# Mutating a nanobody against an Arc1-like domain protein

The target was the nuclear-export cofactor Arc1-like N-terminal domain-containing protein from Pentatominae.

Target sequence: MGSIRLRETDEDIADLLSMQWMEYAHIYLINITPPYRSLILTELNEALSFQSYFGGNQITAADKAVFRALRHIMEQLTFQEKEKYLHLSRWCNTMQNELENSRMIQFSRSLLY

Starting nanobody, numbered sequentially along the chain: QVKLEESGGGLVQAGRSLRLSCAASEHNPDIAAMGWFRQAPGKERESVAVIGLLSGITSYADSVKGRFTISRDNAKKTLYLQMNSLKPEDTAVYYCAAKYIGESEYGSWGQGTQVTVSS

Predicted complex (target, then binder):
Amino acid sequence: MGSIRLRETDEDIADLLSMQWMEYAHIYLINITPPYRSLILTELNEALSFQSYFGGNQITAADKAVFRALRHIMEQLTFQEKEKYLHLSRWCNTMQNELENSRMIQFSRSLLY
Amino acid sequence: QVKLEESGGGLVQAGRSLRLSCAASEHNPDIAAMGWFRQAPGKERESVAVIGLLSGITSYADSVKGRFTISRDNAKKTLYLQMNSLKPEDTAVYYCAAKYIGESEYGSWGQGTQVTVSS
Repeated sequence: MGSIRLRETDEDIADLLSMQWMEYAHIYLINITPPYRSLILTELNEALSFQSYFGGNQITAADKAVFRALRHIMEQLTFQEKEKYLHLSRWCNTMQNELENSRMIQFSRSLLY
Repeated sequence: QVKLEESGGGLVQAGRSLRLSCAASEHNPDIAAMGWFRQAPGKERESVAVIGLLSGITSYADSVKGRFTISRDNAKKTLYLQMNSLKPEDTAVYYCAAKYIGESEYGSWGQGTQVTVSS
């Protein structure tokens, strides 16, 4: 029987979501290939439509893992492509500022405000 | 463009459950994500739940976390929303929608199905 386990705390739910995103980074982002790039970026952008971080309301190990795997791809995107991935772009800018205090990934002003 | 049709809405007592279905007219490999949205009278349409079609990873609005579950049956090309512990605040027209690869907005929308939760 494929049952859904009940969670006792919000912290247990957040931990499960973080593990889910760390697995995502490991499976899909380490060696992303051109045929899947747009699909993956679209999927990631939608995951951030409800929340500021992949781990929820704060930076977690999930966010760090996704950022490390994704930053080189985000560096290669045009400003037009970054506009298509609004939530992902805002998240990525936050991560580079918080983790690296850098602006290596360039974003348009409209995405930052 | 894929054609989407919702079903399963209706009048239900608070605390009860409903399951919405969304049938897609065809398999479309250009769809990256699908979601459920809702619009209550006089309010803006809001996202409820999203599922990524590559990974199956799901995301939920805070107002429905722990009560609603989005899922997909790939063989039947059907998206589901299981809505448990319904509240009067969940009363709305529910829409399913598909987001195509590389697009900033959802490109295909169903007609909507009414869910009314009585107290």

All structures and binding effects described here were predicted, and none was measured.

## CDR2 and its neighbours along the target helices

The first mutant combined A32→H in CDR1 with I57→Y in CDR2 and was a poorer predicted binder than the starting nanobody, which remained the template. Binder A32 had rested against target T42, and binder I57 against target Q20, W21 and Y24. Larger rings may have crowded these sites, but the mutant could not be placed reliably.

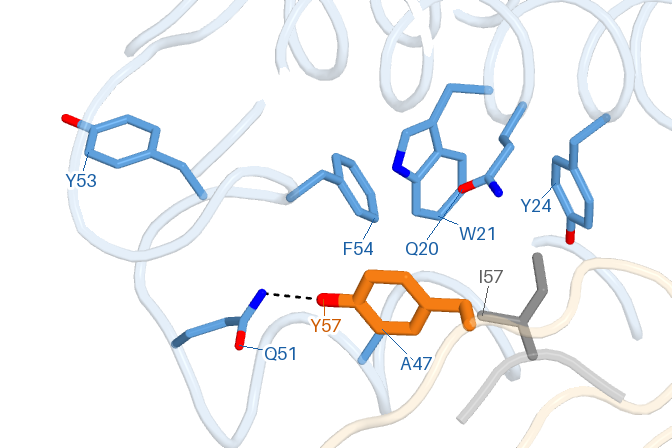
I57→Y near target Q20, W21 and Y24, with the old side chain gray, the new one orange and target residues blue. Each close-up shows one of several predicted models, with close polar atoms joined by dashes; the text counts only contacts that most of the models share.

With G52→F and S55→G, the modelled interaction got weaker. In the template, G52 only grazed target E43, while S55 hydrogen-bonded to E43 and touched target Y24 and Y28. Glycine removed the serine hydroxyl and phenylalanine added considerable bulk, but the model was too uncertain to show which mattered.

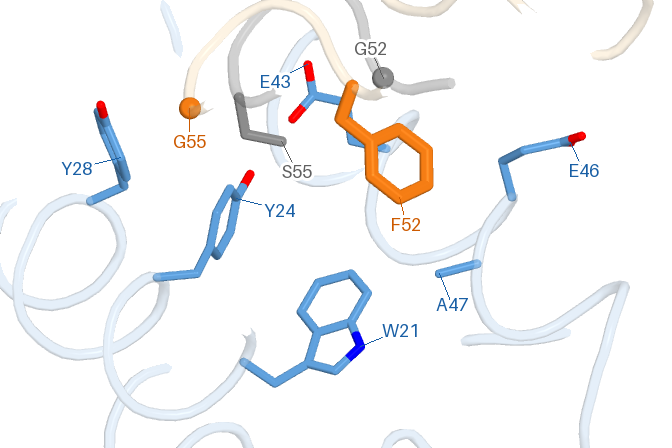
G52→F and S55→G beside target W21, Y24, Y28 and E43.

Pairing G52→D with S59→A came out behind in the prediction. Binder S59 had leaned on target F50, and position 52 lay next to target E43. An aspartate could have repelled that glutamate, although no dependable complex emerged to support the idea.

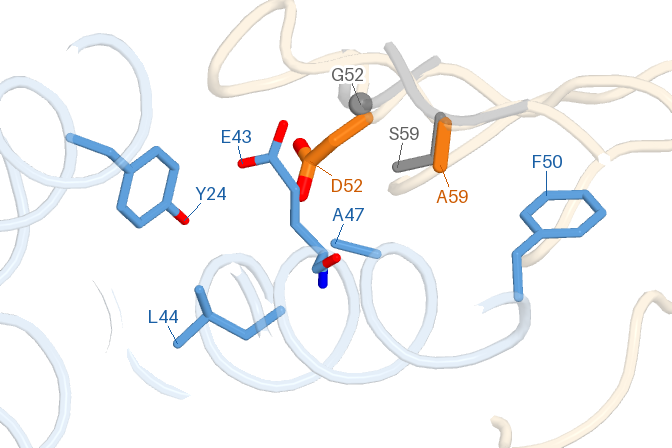
S59→A and G52→D, laid onto the template's pose, near target Y24, E43 and F50.

The mutations L53→V and I101→L gave a poorer predicted binder. Binder L53 had made only glancing contact with target E43, whereas I101 in CDR3 sat against target S38 and L39. Both side chains stayed hydrophobic while their branching changed. The mutant's position was uncertain, and the contacts did not explain the loss.

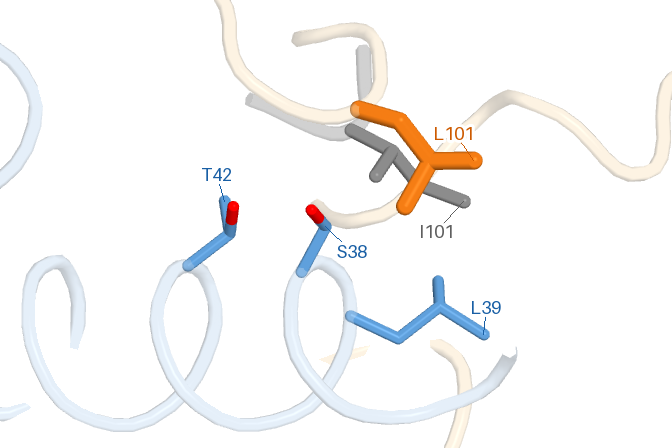
I101→L next to target S38, L39 and T42.

The mutant carrying G52→I and L53→K came out far ahead in the prediction and became the template. Where glycine had hardly reached target E43, I52 nestled against target W21, Y24 and E43. Binder K53 lay against target L39 and made a backbone hydrogen bond to E43, with no salt bridge seen. Elsewhere, binder L54 gained contact with target Y24 and E43, and binder G102 gained a backbone hydrogen bond to target K84, while binder S55 lost its bonds to E43.

Isoleucine plausibly filled a hydrophobic space beside the two aromatic rings that glycine had left empty. Because the mutations arrived together, neither could be credited alone.

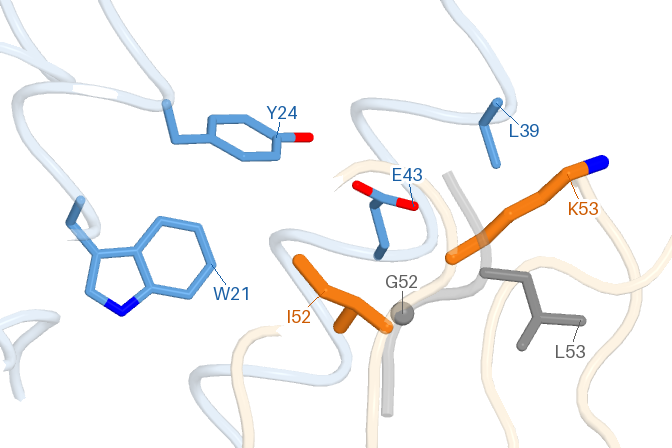
G52→I and L53→K among target W21, Y24, L39 and E43.

## The CDR2 tip and the CDR3 contacts

Introducing L54→T and G102→Y into this template made the modelled interaction much weaker. Binder L54 had fitted among target Y24, Y28, L39 and E43. Threonine kept the backbone hydrogen bonds to Y28 and E43 and added a side-chain bond to E43, but no longer reached Y24. Binder Y102 touched and hydrogen-bonded to target S38, giving up the glycine's backbone bonds to target T42 and K84. Binder K53 also lost contact with target L39. The new polar contacts apparently did not repay these losses.

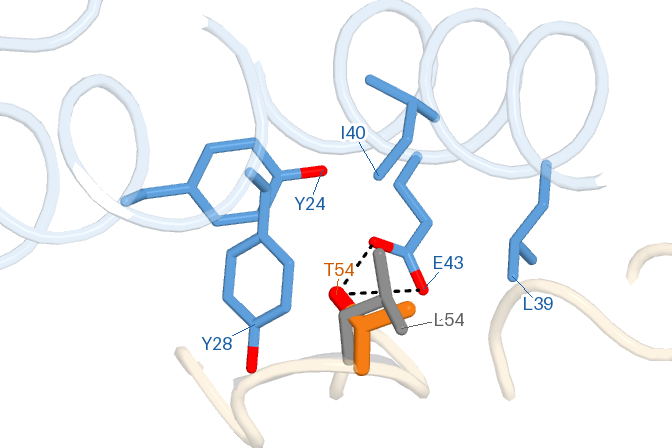
L54→T surrounded by target Y24, Y28, L39, I40 and E43.

S55→Y together with K99→R produced a far poorer predicted binder. Binder S55 had only brushed target Y24 and Y28, but K99 lay along target T42 and formed a salt bridge with target E46. Arginine kept the charge in a larger, flatter group, and tyrosine added a ring near the loop tip. Either might have fitted badly, as no trustworthy placement was found.

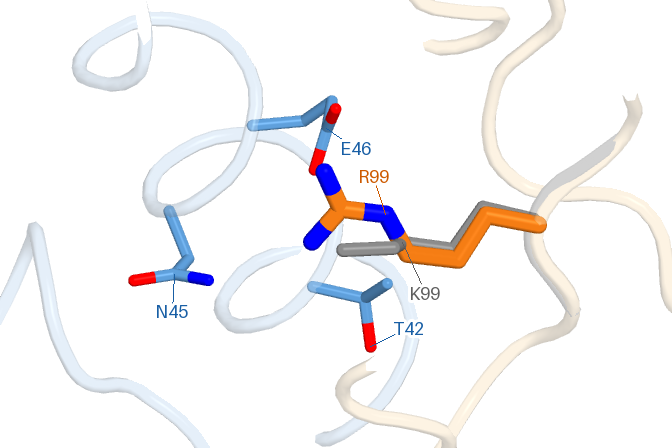
K99→R, laid onto the template's pose, beside target T42, N45 and E46.

The V50→N and Y106→D mutant fell far behind the template in the prediction. Binder V50 had touched target E46 and F50, and binder Y106 had both contacted and hydrogen-bonded to E46. The new arrangement was unresolved, but aspartate probably could not replace the tyrosine's long reach and hydroxyl donor, and its charge may have opposed the glutamate.

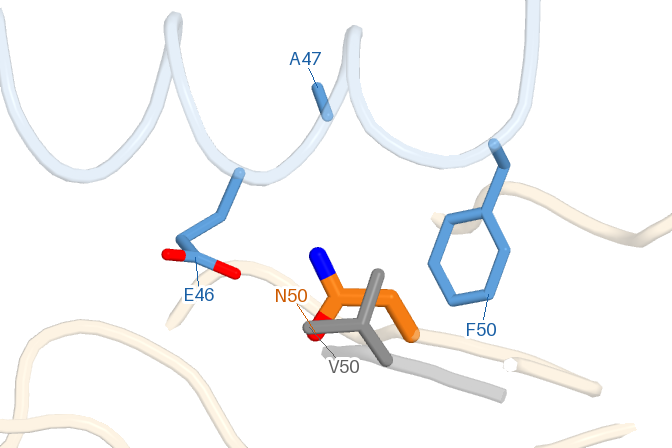
V50→N facing target E46, A47 and F50.

When I57→L was combined with S104→Y, the modelled interaction weakened sharply. Binder I57 had covered target Q20, W21 and Y24, while binder S104 touched target K84. Leucine moved a branch point and tyrosine added bulk. Without a reliable model, the subtle change could not be assumed harmless, nor the larger one blamed.

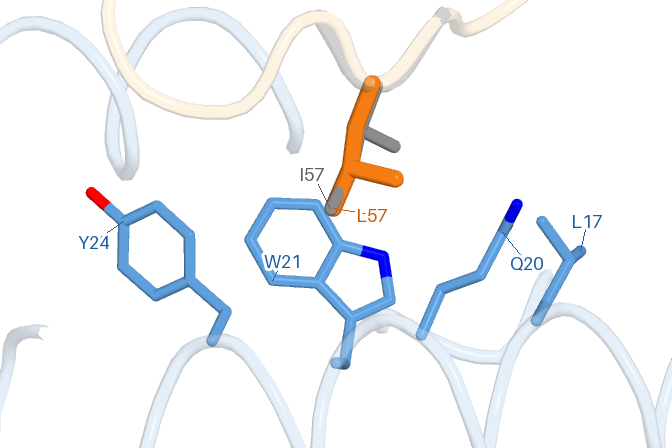
I57→L near target L17, Q20, W21 and Y24.

A mutant with L54→F and Y106→Q was a much poorer predicted binder. Its binding geometry remained unsettled. Phenylalanine may have been too large for the leucine's seat between target Y24, Y28 and L39, and glutamine may have failed to reproduce the tyrosine's contact and hydrogen bond with target E46.

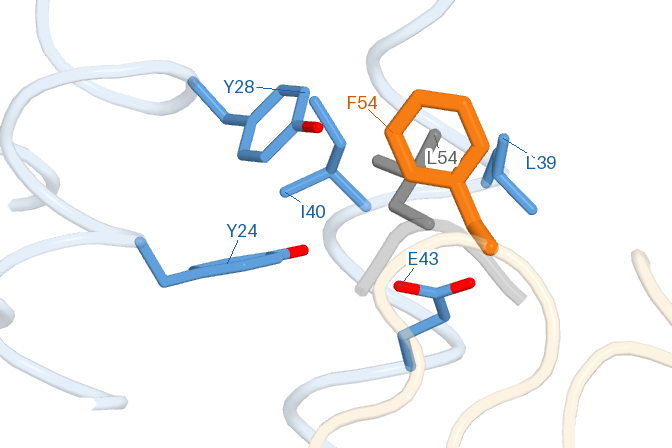
L54→F amid target Y24, Y28, L39, I40 and E43.

## The base of CDR2, opposite target E46 and F50

With I31→T and V50→S, the modelled interaction got much stronger, and this mutant became the template. Binder I31 had made no lasting contact, and T31 only skimmed target L39. Binder S50 preserved the valine's contacts with target E46 and F50 and added a hydrogen bond to E46. Binder K99 lost its close packing with E46 but retained the salt bridge.

A small hydroxyl side chain is a natural partner for a carboxylate, so the new bond offered the likeliest explanation. A contribution from T31 could not be excluded.

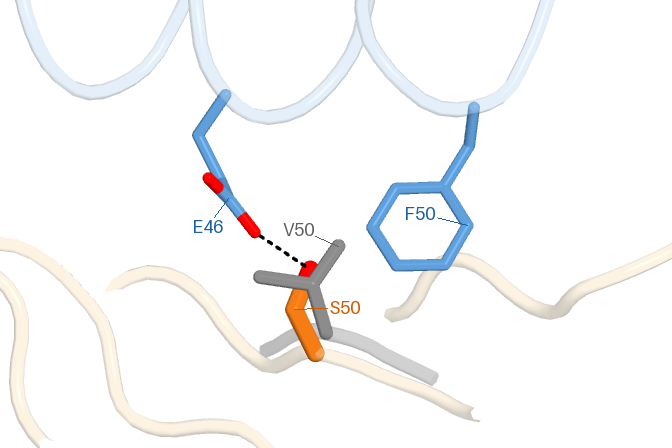
V50→S opposite target E46 and F50.

On this template, S50→F with L54→V came out far behind in the prediction. Phenylalanine had no hydroxyl to offer target E46, and valine was shorter than the leucine that had spanned target Y24, Y28, L39, I40 and E43. Both were plausible costs, though the complex could not be modelled with confidence.

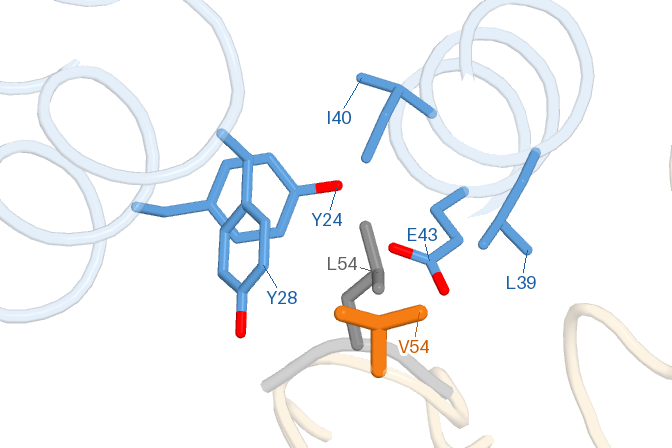
L54→V with target Y24, Y28, L39, I40 and E43.

Combining the reversion S50→V with I52→F yielded a far poorer predicted binder. Valine still touched target E46 and F50, without the hydrogen bond. Binder F52 kept contact with target W21 and E43 but traded Y24 for E46 and A47. Binder S55 recovered its hydrogen bonds to E43, while binder A33, K53 and L54 lost their packing against target E46, L39 and E43, respectively. The pattern suggested that the larger ring displaced its neighbours, although its effect was not separated from the loss of the serine.

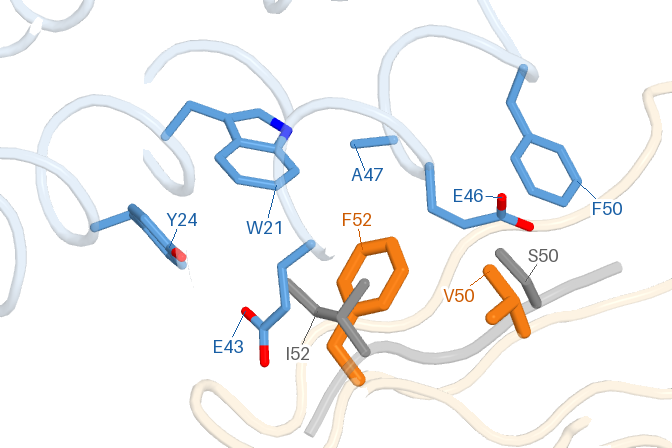
I52→F and S50→V alongside target W21, Y24, E43, E46 and F50.

After S50→N and Y106→T, the modelled interaction was much weaker. Binder N50 stayed against target F50 but hydrogen-bonded to the backbone of target E46 instead of its side chain. Binder T106 made no persistent contact, so the tyrosine's bond to E46 vanished too. Binder K99 regained packing with E46, and binder K53 lost contact with target L39. The carboxylate seemed to have been left short of partners.

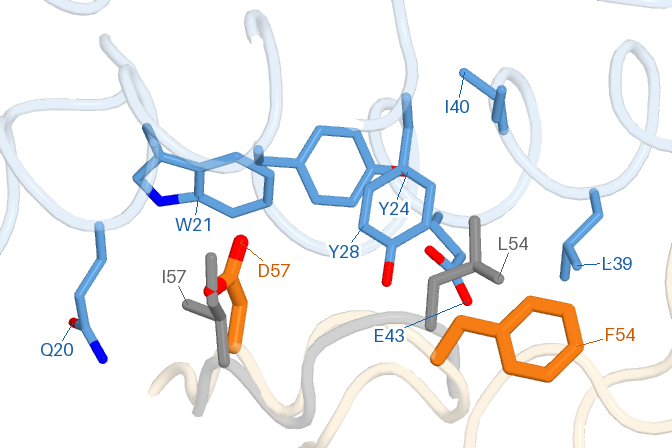
S50→N close to target E46, A47, S49 and F50.

## The aromatic face around target W21, Y24 and Y28

L54→F paired with I57→D finished far behind the template in the prediction. These binder residues had together covered target W21, Y24 and Y28. No convincing complex was obtained, but burying aspartate against aromatic rings would be expected to carry a cost, and phenylalanine may again have crowded position 54.

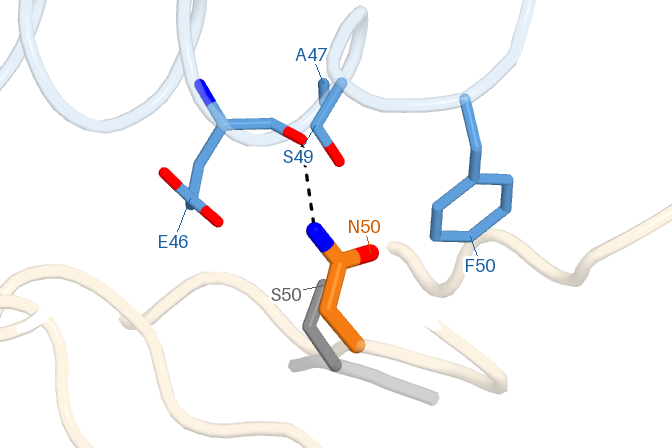
L54→F and I57→D, laid onto the template's pose, near target W21, Y24, Y28 and L39.

The K53→N and I57→S mutant was a much poorer predicted binder. Binder K53 had reached target L39, and binder I57 had lain across target Q20, W21 and Y24. The shorter, polar replacements presumably offered less hydrocarbon surface, though their contacts could not be established.

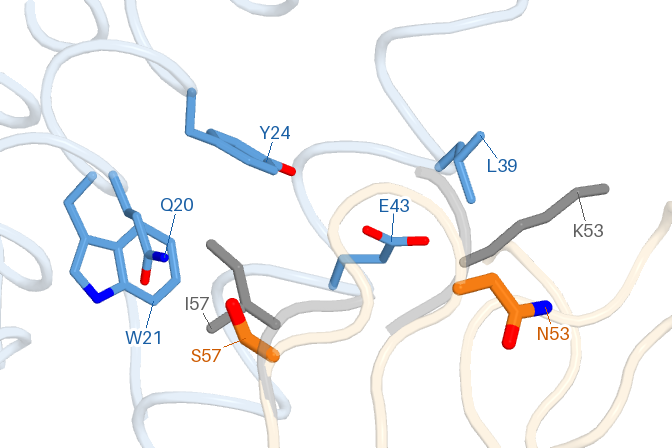
I57→S and K53→N beside target Q20, W21, Y24, L39 and E43.

## The interface as a whole

The best design carried I31→T, V50→S, G52→I and L53→K. It was a far better predicted binder than the starting nanobody, and its interface was modelled with confidence.

Final sequence: QVKLEESGGGLVQAGRSLRLSCAASEHNPDTAAMGWFRQAPGKERESVASIIKLSGITSYADSVKGRFTISRDNAKKTLYLQMNSLKPEDTAVYYCAAKYIGESEYGSWGQGTQVTVSS

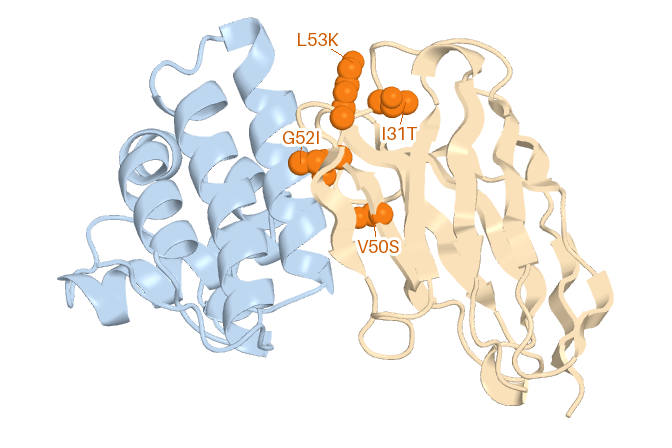
The whole final complex, with the target pale blue, the binder pale orange and the side chains that differ from the start as orange spheres.

The predictions favored branched aliphatic side chains against the target's W21, Y24 and Y28 face, supplied by binder I52, L54 and I57. Beside them, binder K53 reached target L39, and the CDR2 backbone hydrogen-bonded to target E43. Around target E46, they favored hydrogen-bond donors and a positive charge: a small S50, a long Y106 and the K99 salt bridge. In CDR3, the best design kept I101 against target S38 and L39, and the small G102 and S104 next to target K84.

Every mutant changed two positions, so what to avoid remained an inference. The predictions disfavored mutants with new aromatic rings in CDR2 or at binder positions 102 and 104, aspartate at 52, 57 or 106, or shorter side chains at 53, 54, 57 or 106.